Engineer: The target is an ester cyclase from Catellatospora bangladeshensis: MTNDEVARNLQTMDELDFRAWNGADWHGSFARCHTDDVVVELHGQPRTHGIDEHIDAMKAIVDSAGGTPPQVASHPIAFGSGEWTCVVGEFEDGRRMVTIAKWRDGAIAEEHIWL

The starting design is a helical minibinder: RRRLGLFEDAAEAVEAFVEVFEIIRRFDSSFARFYPLFAKIFFQAARQEIRRAPRSERRRLRRILRRLRRELRRLYRRYARR

Where does it sit?

Analyst: Its first two helices lie across target strands bearing Phe79, Trp84, Val98 and Trp114, with charged Glu41 and Arg96 nearby. Every structure and binding verdict here is predicted, not measured.

Engineer: Binder Phe27 touches target His43, Trp114 and Leu115, Arg33 pairs with target Glu41, and Ala45 and Arg52 meet target Phe79 and Asn3. Any benefit from p.Phe27Ala + p.Arg33Glu + p.Ala45Leu + p.Arg52Tyr?

Analyst: None; it's a predicted liability. The binder shifts, losing the His43 and Asn3 contacts of those positions and the salt bridge. Putting an acid near target Glu41 probably contributes.

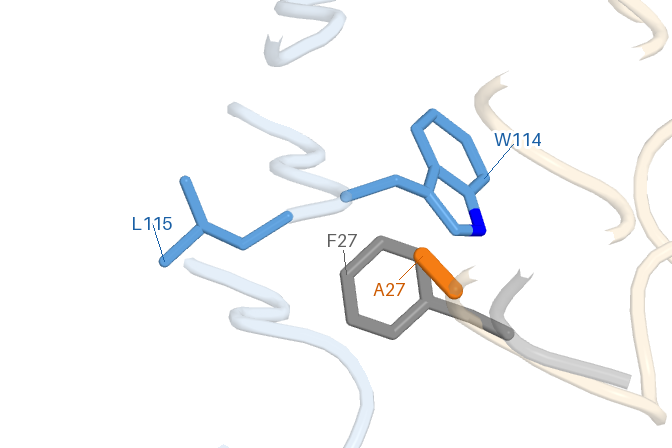
p.Phe27Ala by target Trp114 and Leu115, old binder overlaid on the new pose, with old side chain gray, new orange and target blue. Dashes in these pictures mark polar contacts in a single prediction; the text follows the consensus of the predictions, so the two can differ.

Engineer: Binder Leu37 rests on target Trp84, Ile41 on target Phe79, Gly80 and Trp84, and Ile50 on nothing. Should I prioritize p.Leu37Val + p.Ile41Met + p.Ile50Leu?

Analyst: No, predicted binding falls. Methionine reaches target Cys86 and Ile100, but the pose moves and binder Phe38 loses Cys86. The contacts don't clearly explain the drop.

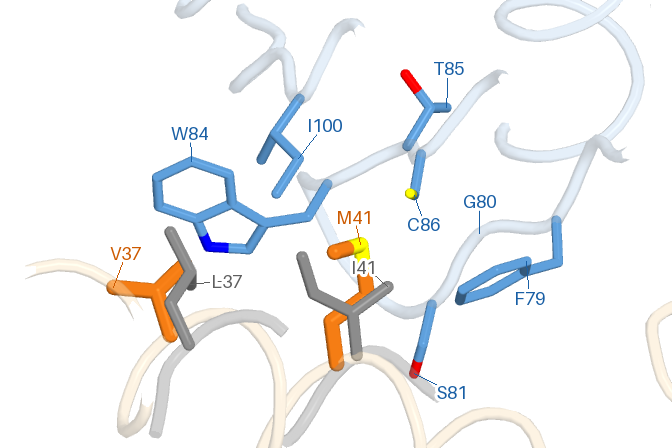
p.Ile41Met and p.Leu37Val near target Phe79, Trp84 and Cys86.

Engineer: Binder Ile23 meets target Arg96 and Trp114, and Ser30 hydrogen-bonds to that tryptophan. With the Phe27 and Arg33 contacts also in play, how does p.Ile23Thr + p.Phe27Trp + p.Ser30Val + p.Arg33Lys fare?

Analyst: Far worse, with no reliable docking predicted. Changing several neighbors of target Trp114 together may spoil the fit.

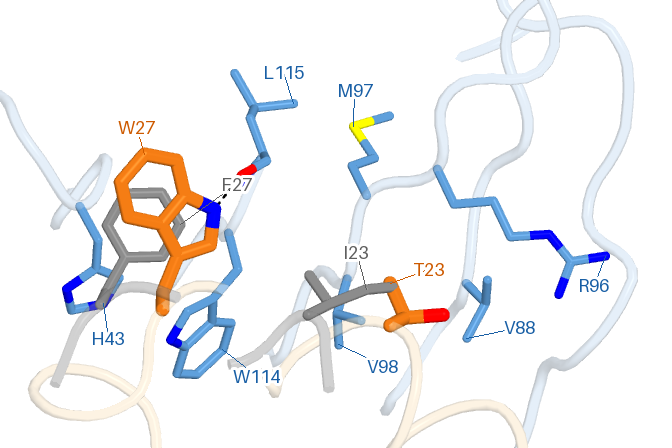
p.Phe27Trp and p.Ile23Thr near target Arg96, Val98 and Trp114.

Engineer: Binder Ile24 and Phe34 touch target Trp114, while Phe38 and Ile41 touch target Phe79. Should p.Ile24Val + p.Phe34Tyr + p.Phe38Trp + p.Ile41Ser go into affinity maturation?

Analyst: No; it seems to undermine modelled binding. The tyrosine and serine hydrogen-bond to target Glu41 and Ser81, but positions 38 and 41 leave Phe79. Polar bonds apparently don't repay the lost nonpolar packing.

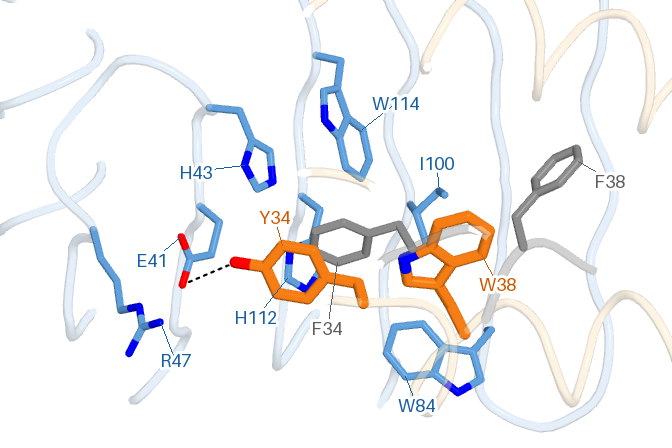
p.Phe34Tyr and p.Phe38Trp near target Glu41, Trp84 and His112.

Engineer: Binder Val20 touches target Val98, while Ile41 and Ala45 flank target Phe79. Does p.Val20Leu + p.Ile41Met + p.Ala45Val bring any benefit?

Analyst: Yes, a predicted benefit, making this the working design. The binder shifts, Leu20 meets target Ile77 and Phe79, and Met41 stretches from target Phe79 to Cys86. The binder's N-terminal loop gains backbone hydrogen bonds to target Ala78 and Gly80. Methionine appeared in a losing mutant too, so the combination probably matters.

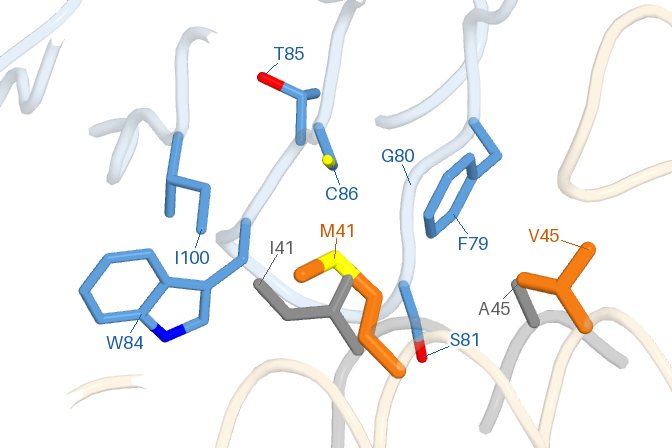
p.Ile41Met and p.Ala45Val near target Phe79, Ser81, Trp84 and Cys86.

Engineer: Binder Phe31 sits against target Ile100 and Trp114, Phe7 and Phe42 graze target Phe79, and Gln44 bonds to target Ser81. Would you prioritize p.Phe7Tyr + p.Phe31Leu + p.Phe42Trp + p.Gln44Glu?

Analyst: No, predicted binding falls sharply. Glutamate keeps the Ser81 bond, but Leu31 loses Ile100 and Tyr7 disengages. Leucine may fill the space less well than the ring.

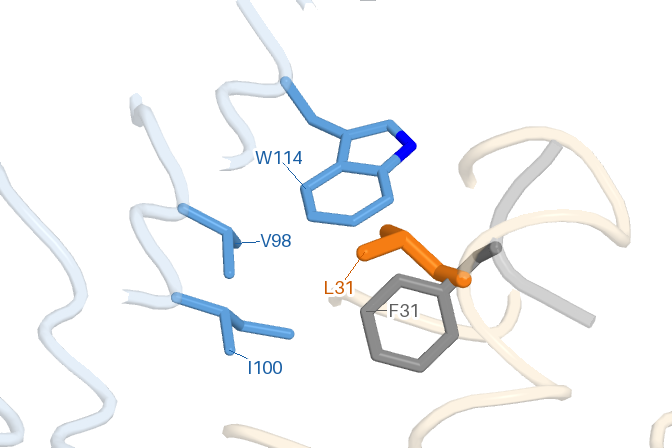
p.Phe31Leu near target Val98, Ile100 and Trp114.

Engineer: Binder Glu19 and Arg33 form salt bridges with target Arg96 and Glu41, and Gln48 brushes target Asn3. How does p.Glu19Asp + p.Arg33Ile + p.Gln48Arg compare?

Analyst: It is predicted to fare much worse. Both bridges vanish, as do the binder loop's backbone bonds. Aspartate is presumably too short, and isoleucine has no charge to offer.

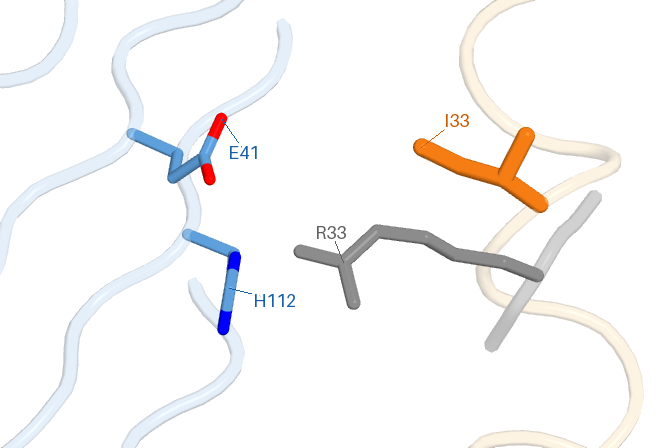
p.Arg33Ile near target Glu41 and His112.

Engineer: Binder Leu4 contacts target Asn3 and Gly80, while Phe31 and Phe34 share target Trp114. Is p.Leu4Phe + p.Phe31Leu + p.Phe34Met one for maturation?

Analyst: No; it seems to undermine predicted binding badly. Phe4 moves to target Ala7, Leu10 and Gln11, losing its backbone bond, and Leu31 loses contact altogether. Met34 keeps its partners and adds target Ile100, so the other mutations look likelier causes.

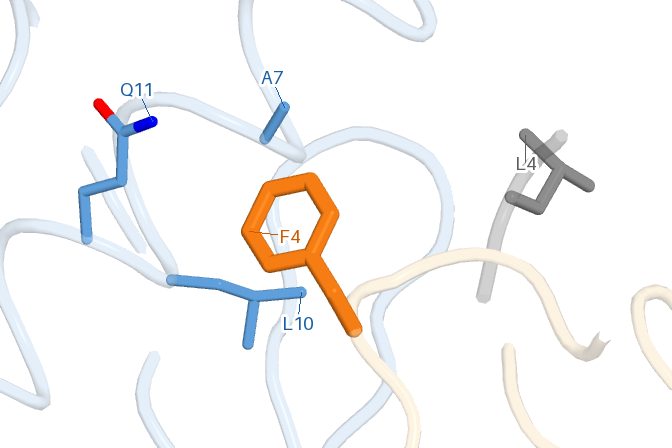
p.Leu4Phe by target Ala7, Leu10 and Gln11, old binder overlaid on the new pose.

Engineer: Binder Leu20 and Val45 touch target Phe79, and Tyr76 has no partner. Any gain from p.Leu20Val + p.Val45Ala + p.Tyr76Arg?

Analyst: None; the prediction is a liability. Val20 trades target Ile77 and Phe79 for Cys86 and Val98, and the binder loop's backbone bonds go. This suggests that the larger residue at 20, 45 or both supports the working pose.

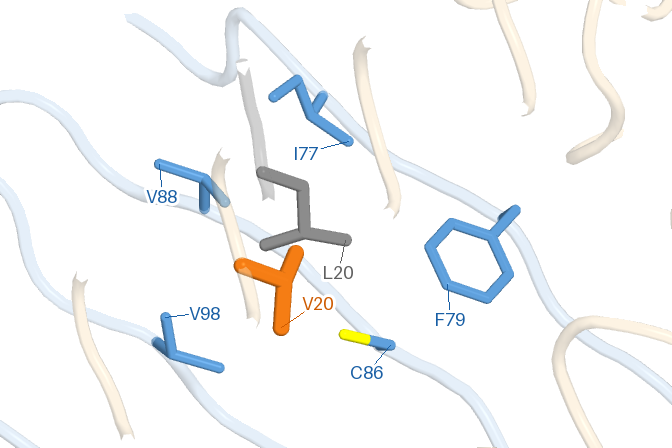
p.Leu20Val near target Ile77, Phe79, Cys86 and Val98.

Engineer: Binder Ile23 now touches target Val88. Phe31 meets target Ile100, Met41 spans target Phe79 to Cys86, and Gln48 skims target Asn3. Should I prioritize p.Ile23Ser + p.Phe31Leu + p.Met41Val + p.Gln48Thr?

Analyst: No, expected binding drops steeply, and no dependable pose emerges. Shrinking several nonpolar anchors together probably leaves too little packing.

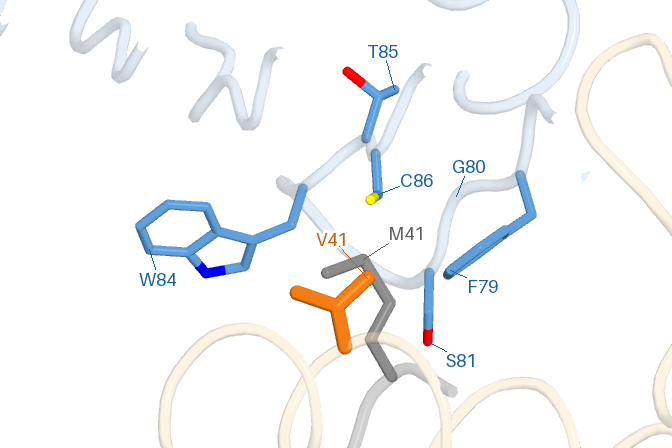
p.Met41Val near target Phe79, Trp84 and Cys86.

Engineer: Binder Arg2 is free, Ile23 meets target Val88, Ser30 meets target His43 and Trp114, and Phe42 grazes target Phe79. How does p.Arg2Thr + p.Ile23Gln + p.Ser30Asn + p.Phe42Gly fare?

Analyst: Far worse in the prediction, which cannot place it with confidence. Glutamine is a polar partner for valine, and glycine may loosen the second helix.

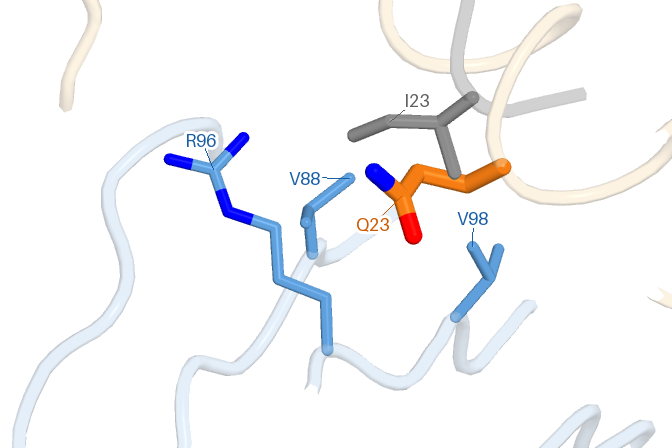
p.Ile23Gln near target Val88, Arg96 and Val98.

Engineer: Binder Ser30, Phe31 and Phe34 surround target Trp114, and Leu37 covers target Trp84. Should p.Ser30Ala + p.Phe31Ile + p.Phe34His + p.Leu37His enter maturation?

Analyst: No; modelled binding suffers greatly, and the placement is uncertain. Alanine lacks serine's hydroxyl, and the histidines bring polarity to a largely hydrophobic patch. Either could contribute.

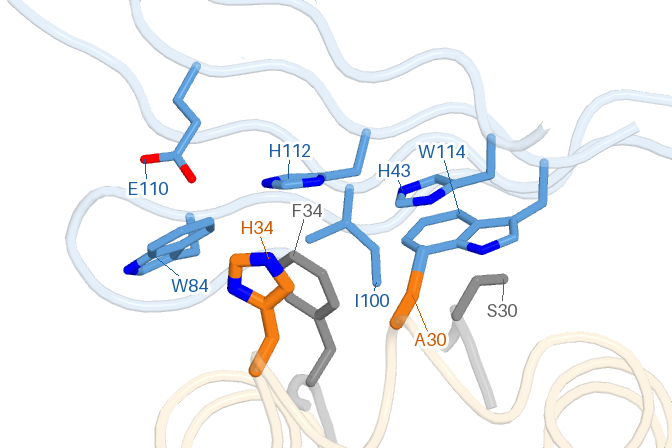
p.Phe34His and p.Ser30Ala near target His43, His112 and Trp114.

Engineer: Binder Gly5 lightly contacts target Ala78 and Phe79, Asp28 is free, and Leu37 meets target Trp84. Any benefit from p.Gly5Tyr + p.Asp28Gly + p.Leu37Val?

Analyst: Yes, a predicted benefit, so this becomes the working design. Tyr5 lies against target Leu10 and Phe79, and Val37 keeps Trp84. The added ring may outweigh the loss of the loop's backbone bonds, though it isn't tested alone.

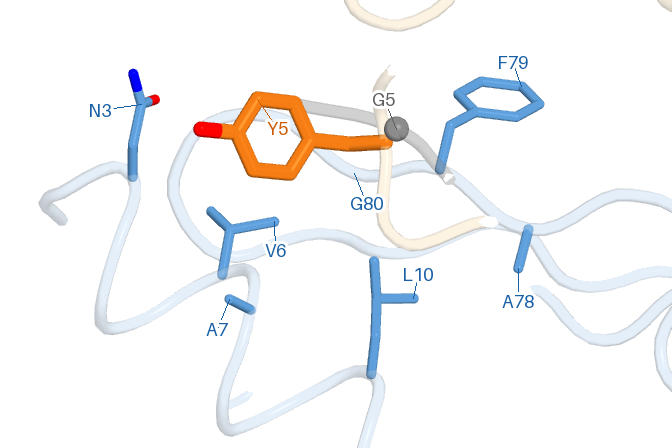
p.Gly5Tyr near target Leu10, Ala78 and Phe79.

Engineer: Binder Leu20 and Met41 both reach target Phe79, and Phe31 meets target Ile100 and Trp114. Does p.Leu20Ile + p.Phe31Tyr + p.Met41Ile deserve priority?

Analyst: No, computed binding falls a long way. Tyr31 loses contact and Ile41 retains only target Trp84. The hydroxyl probably fits poorly, and branched isoleucine lacks methionine's reach.

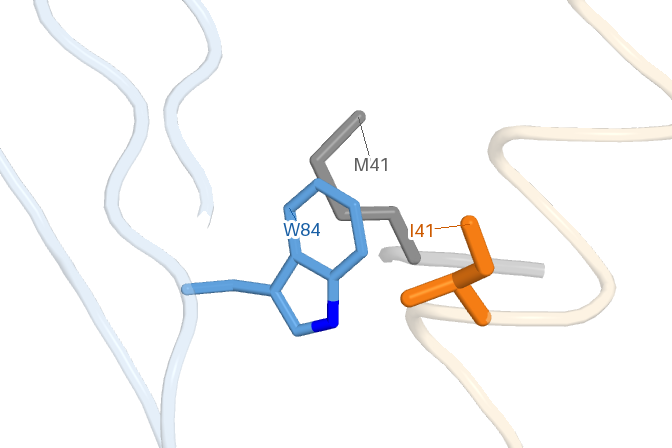
p.Met41Ile by target Trp84, old binder overlaid on the new pose.

Engineer: Binder Arg3 and Leu4 skim target Ala78, and Glu19 pairs with target Arg96. How does p.Arg3Leu + p.Leu4Met + p.Glu19Ile compare?

Analyst: It is predicted to fare worse. The new residues touch target Val6, Phe79 and Ile77 respectively, but the salt bridge disappears and binder Leu20 leaves Phe79. Extra hydrophobic contact apparently doesn't compensate.

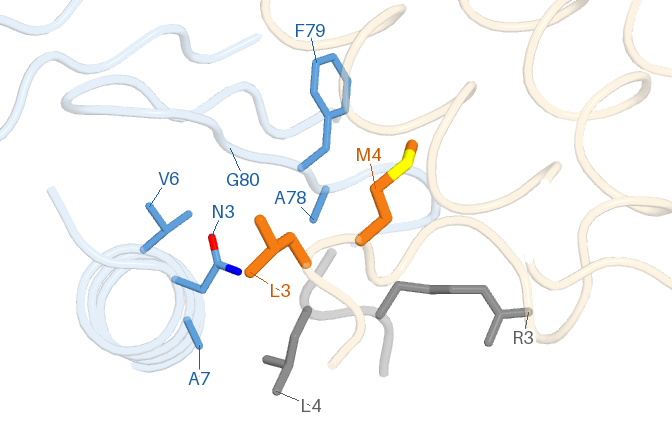
p.Arg3Leu and p.Leu4Met by target Val6, Ala78 and Phe79, old binder overlaid on the new pose.

Engineer: Binder Glu19 and Arg33 hold the salt bridges, and Phe31 and Phe42 touch target Trp114 and Phe79 respectively. Should p.Glu19Ile + p.Phe31Leu + p.Arg33Leu + p.Phe42Asp go into maturation?

Analyst: No; predicted binding is severely undermined, with no trustworthy pose. Removing charge pairs and aromatic rings together offers several plausible causes.

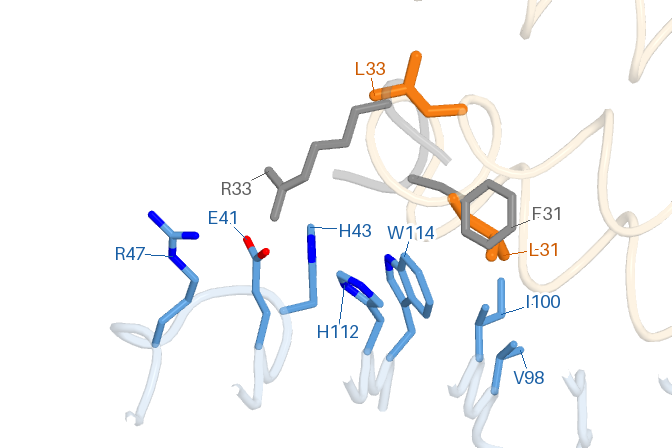
p.Phe31Leu and p.Arg33Leu near target Glu41, Ile100 and Trp114.

Engineer: Binder Phe34 touches target His112 and Trp114, while Leu6, Glu8 and Phe43 lack steady partners. Any gain from p.Leu6Gly + p.Glu8Ala + p.Phe34Met + p.Phe43Leu?

Analyst: Yes, a predicted gain, and it is the new working design. Met34 keeps both contacts and adds target Trp84 and Ile100, plausibly because it bends where a ring cannot. Unlike the earlier Met34 mutant, this one retains binder Phe31, though the other mutations may also help.

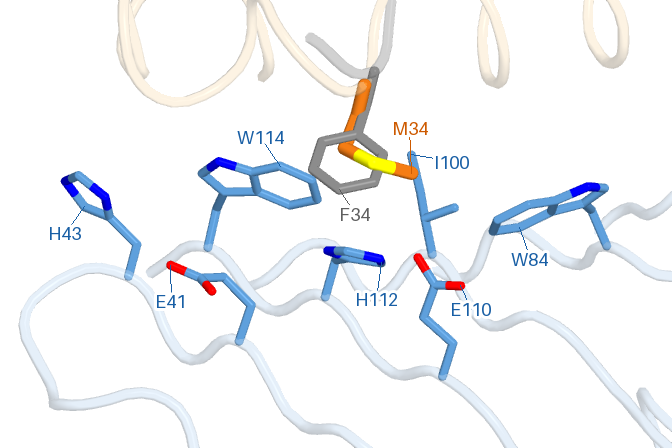
p.Phe34Met near target Trp84, Ile100, His112 and Trp114.

Engineer: Binder Phe27 contacts target Val98 and Trp114, whereas Ser29, Ile50 and Glu57 contact nothing steadily. Should I prioritize p.Phe27Leu + p.Ser29Lys + p.Ile50Leu + p.Glu57Gln?

Analyst: Yes, predicted binding rises, and all four join the working design. Leu27 keeps only Trp114, the others still have no partner, and binder Ser30 loses its side-chain hydrogen bond. The contacts don't explain this gain.

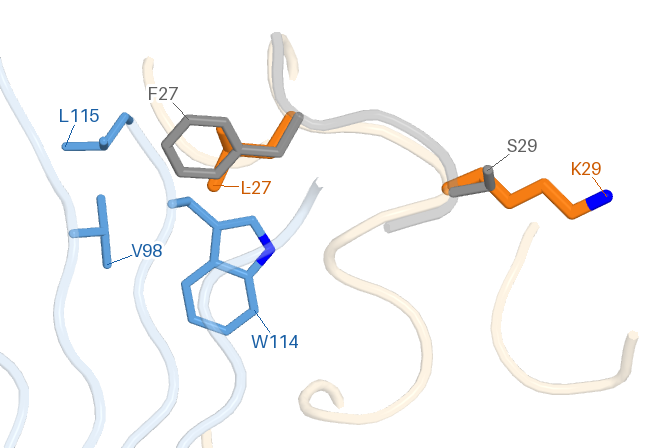
p.Phe27Leu and p.Ser29Lys near target Val98, Trp114 and Leu115.

Engineer: Binder Tyr5 now touches target Asn3 and Ser81 and makes a backbone bond to Gly80. Leu27 meets target Trp114, and Met34 bridges it to target Trp84. How does p.Tyr5Phe + p.Leu27Phe + p.Met34Tyr fare?

Analyst: Worse, by prediction. Tyr34 hydrogen-bonds to target Glu41 and His112 but loses Trp84 and Ile100, and Phe5 loses the backbone bond. Those losses seem to outweigh Phe27's broader contact.

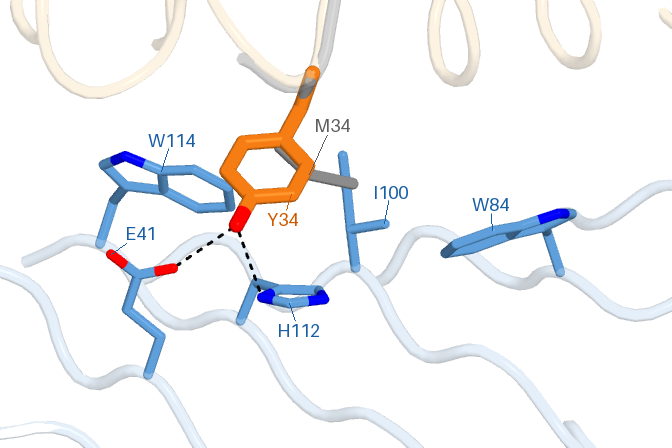
p.Met34Tyr near target Glu41, Trp84, His112 and Trp114.

Engineer: Which design comes out best overall?

Analyst: The working design with p.Phe27Leu + p.Ser29Lys + p.Ile50Leu + p.Glu57Gln added, which has a confidently modelled interface and is predicted to bind far better than the start: RRRLYGFADAAEAVEAFVELFEIIRRLGKSFARMYPVFAKMFLQVARQELRRAPRSQRRRLRRILRRLRRELRRLYRRYARR

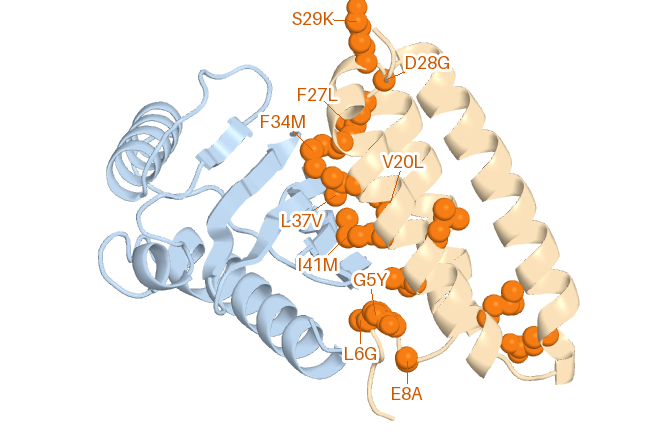
The final complex, target pale blue and binder pale orange, with side chains that differ from the start as orange spheres.

Engineer: What does this target want from a binder?

Analyst: The predictions favor a continuous nonpolar face, although grouped mutations leave individual credit uncertain. Binder Phe7, Phe17, Leu20 and Met41 gather around target Phe79. Flexible methionines at 34 and 41 reach target Trp84 and Ile100, with Val37 alongside. Binder Phe31 and Leu27 cover target Trp114, next to a small Ser30, and Ile23 meets target Val88.

At the edges, they favor binder Glu19 and Arg33 opposite target Arg96 and Glu41, Gln44 bonding to target Ser81, and Tyr5 beside target Gly80. They disfavor every mutant that replaces binder Phe31, makes position 23 polar, or alters Ser30 or either salt bridge. New hydrogen bonds gained at the expense of packing at 34 or 41 also look best avoided.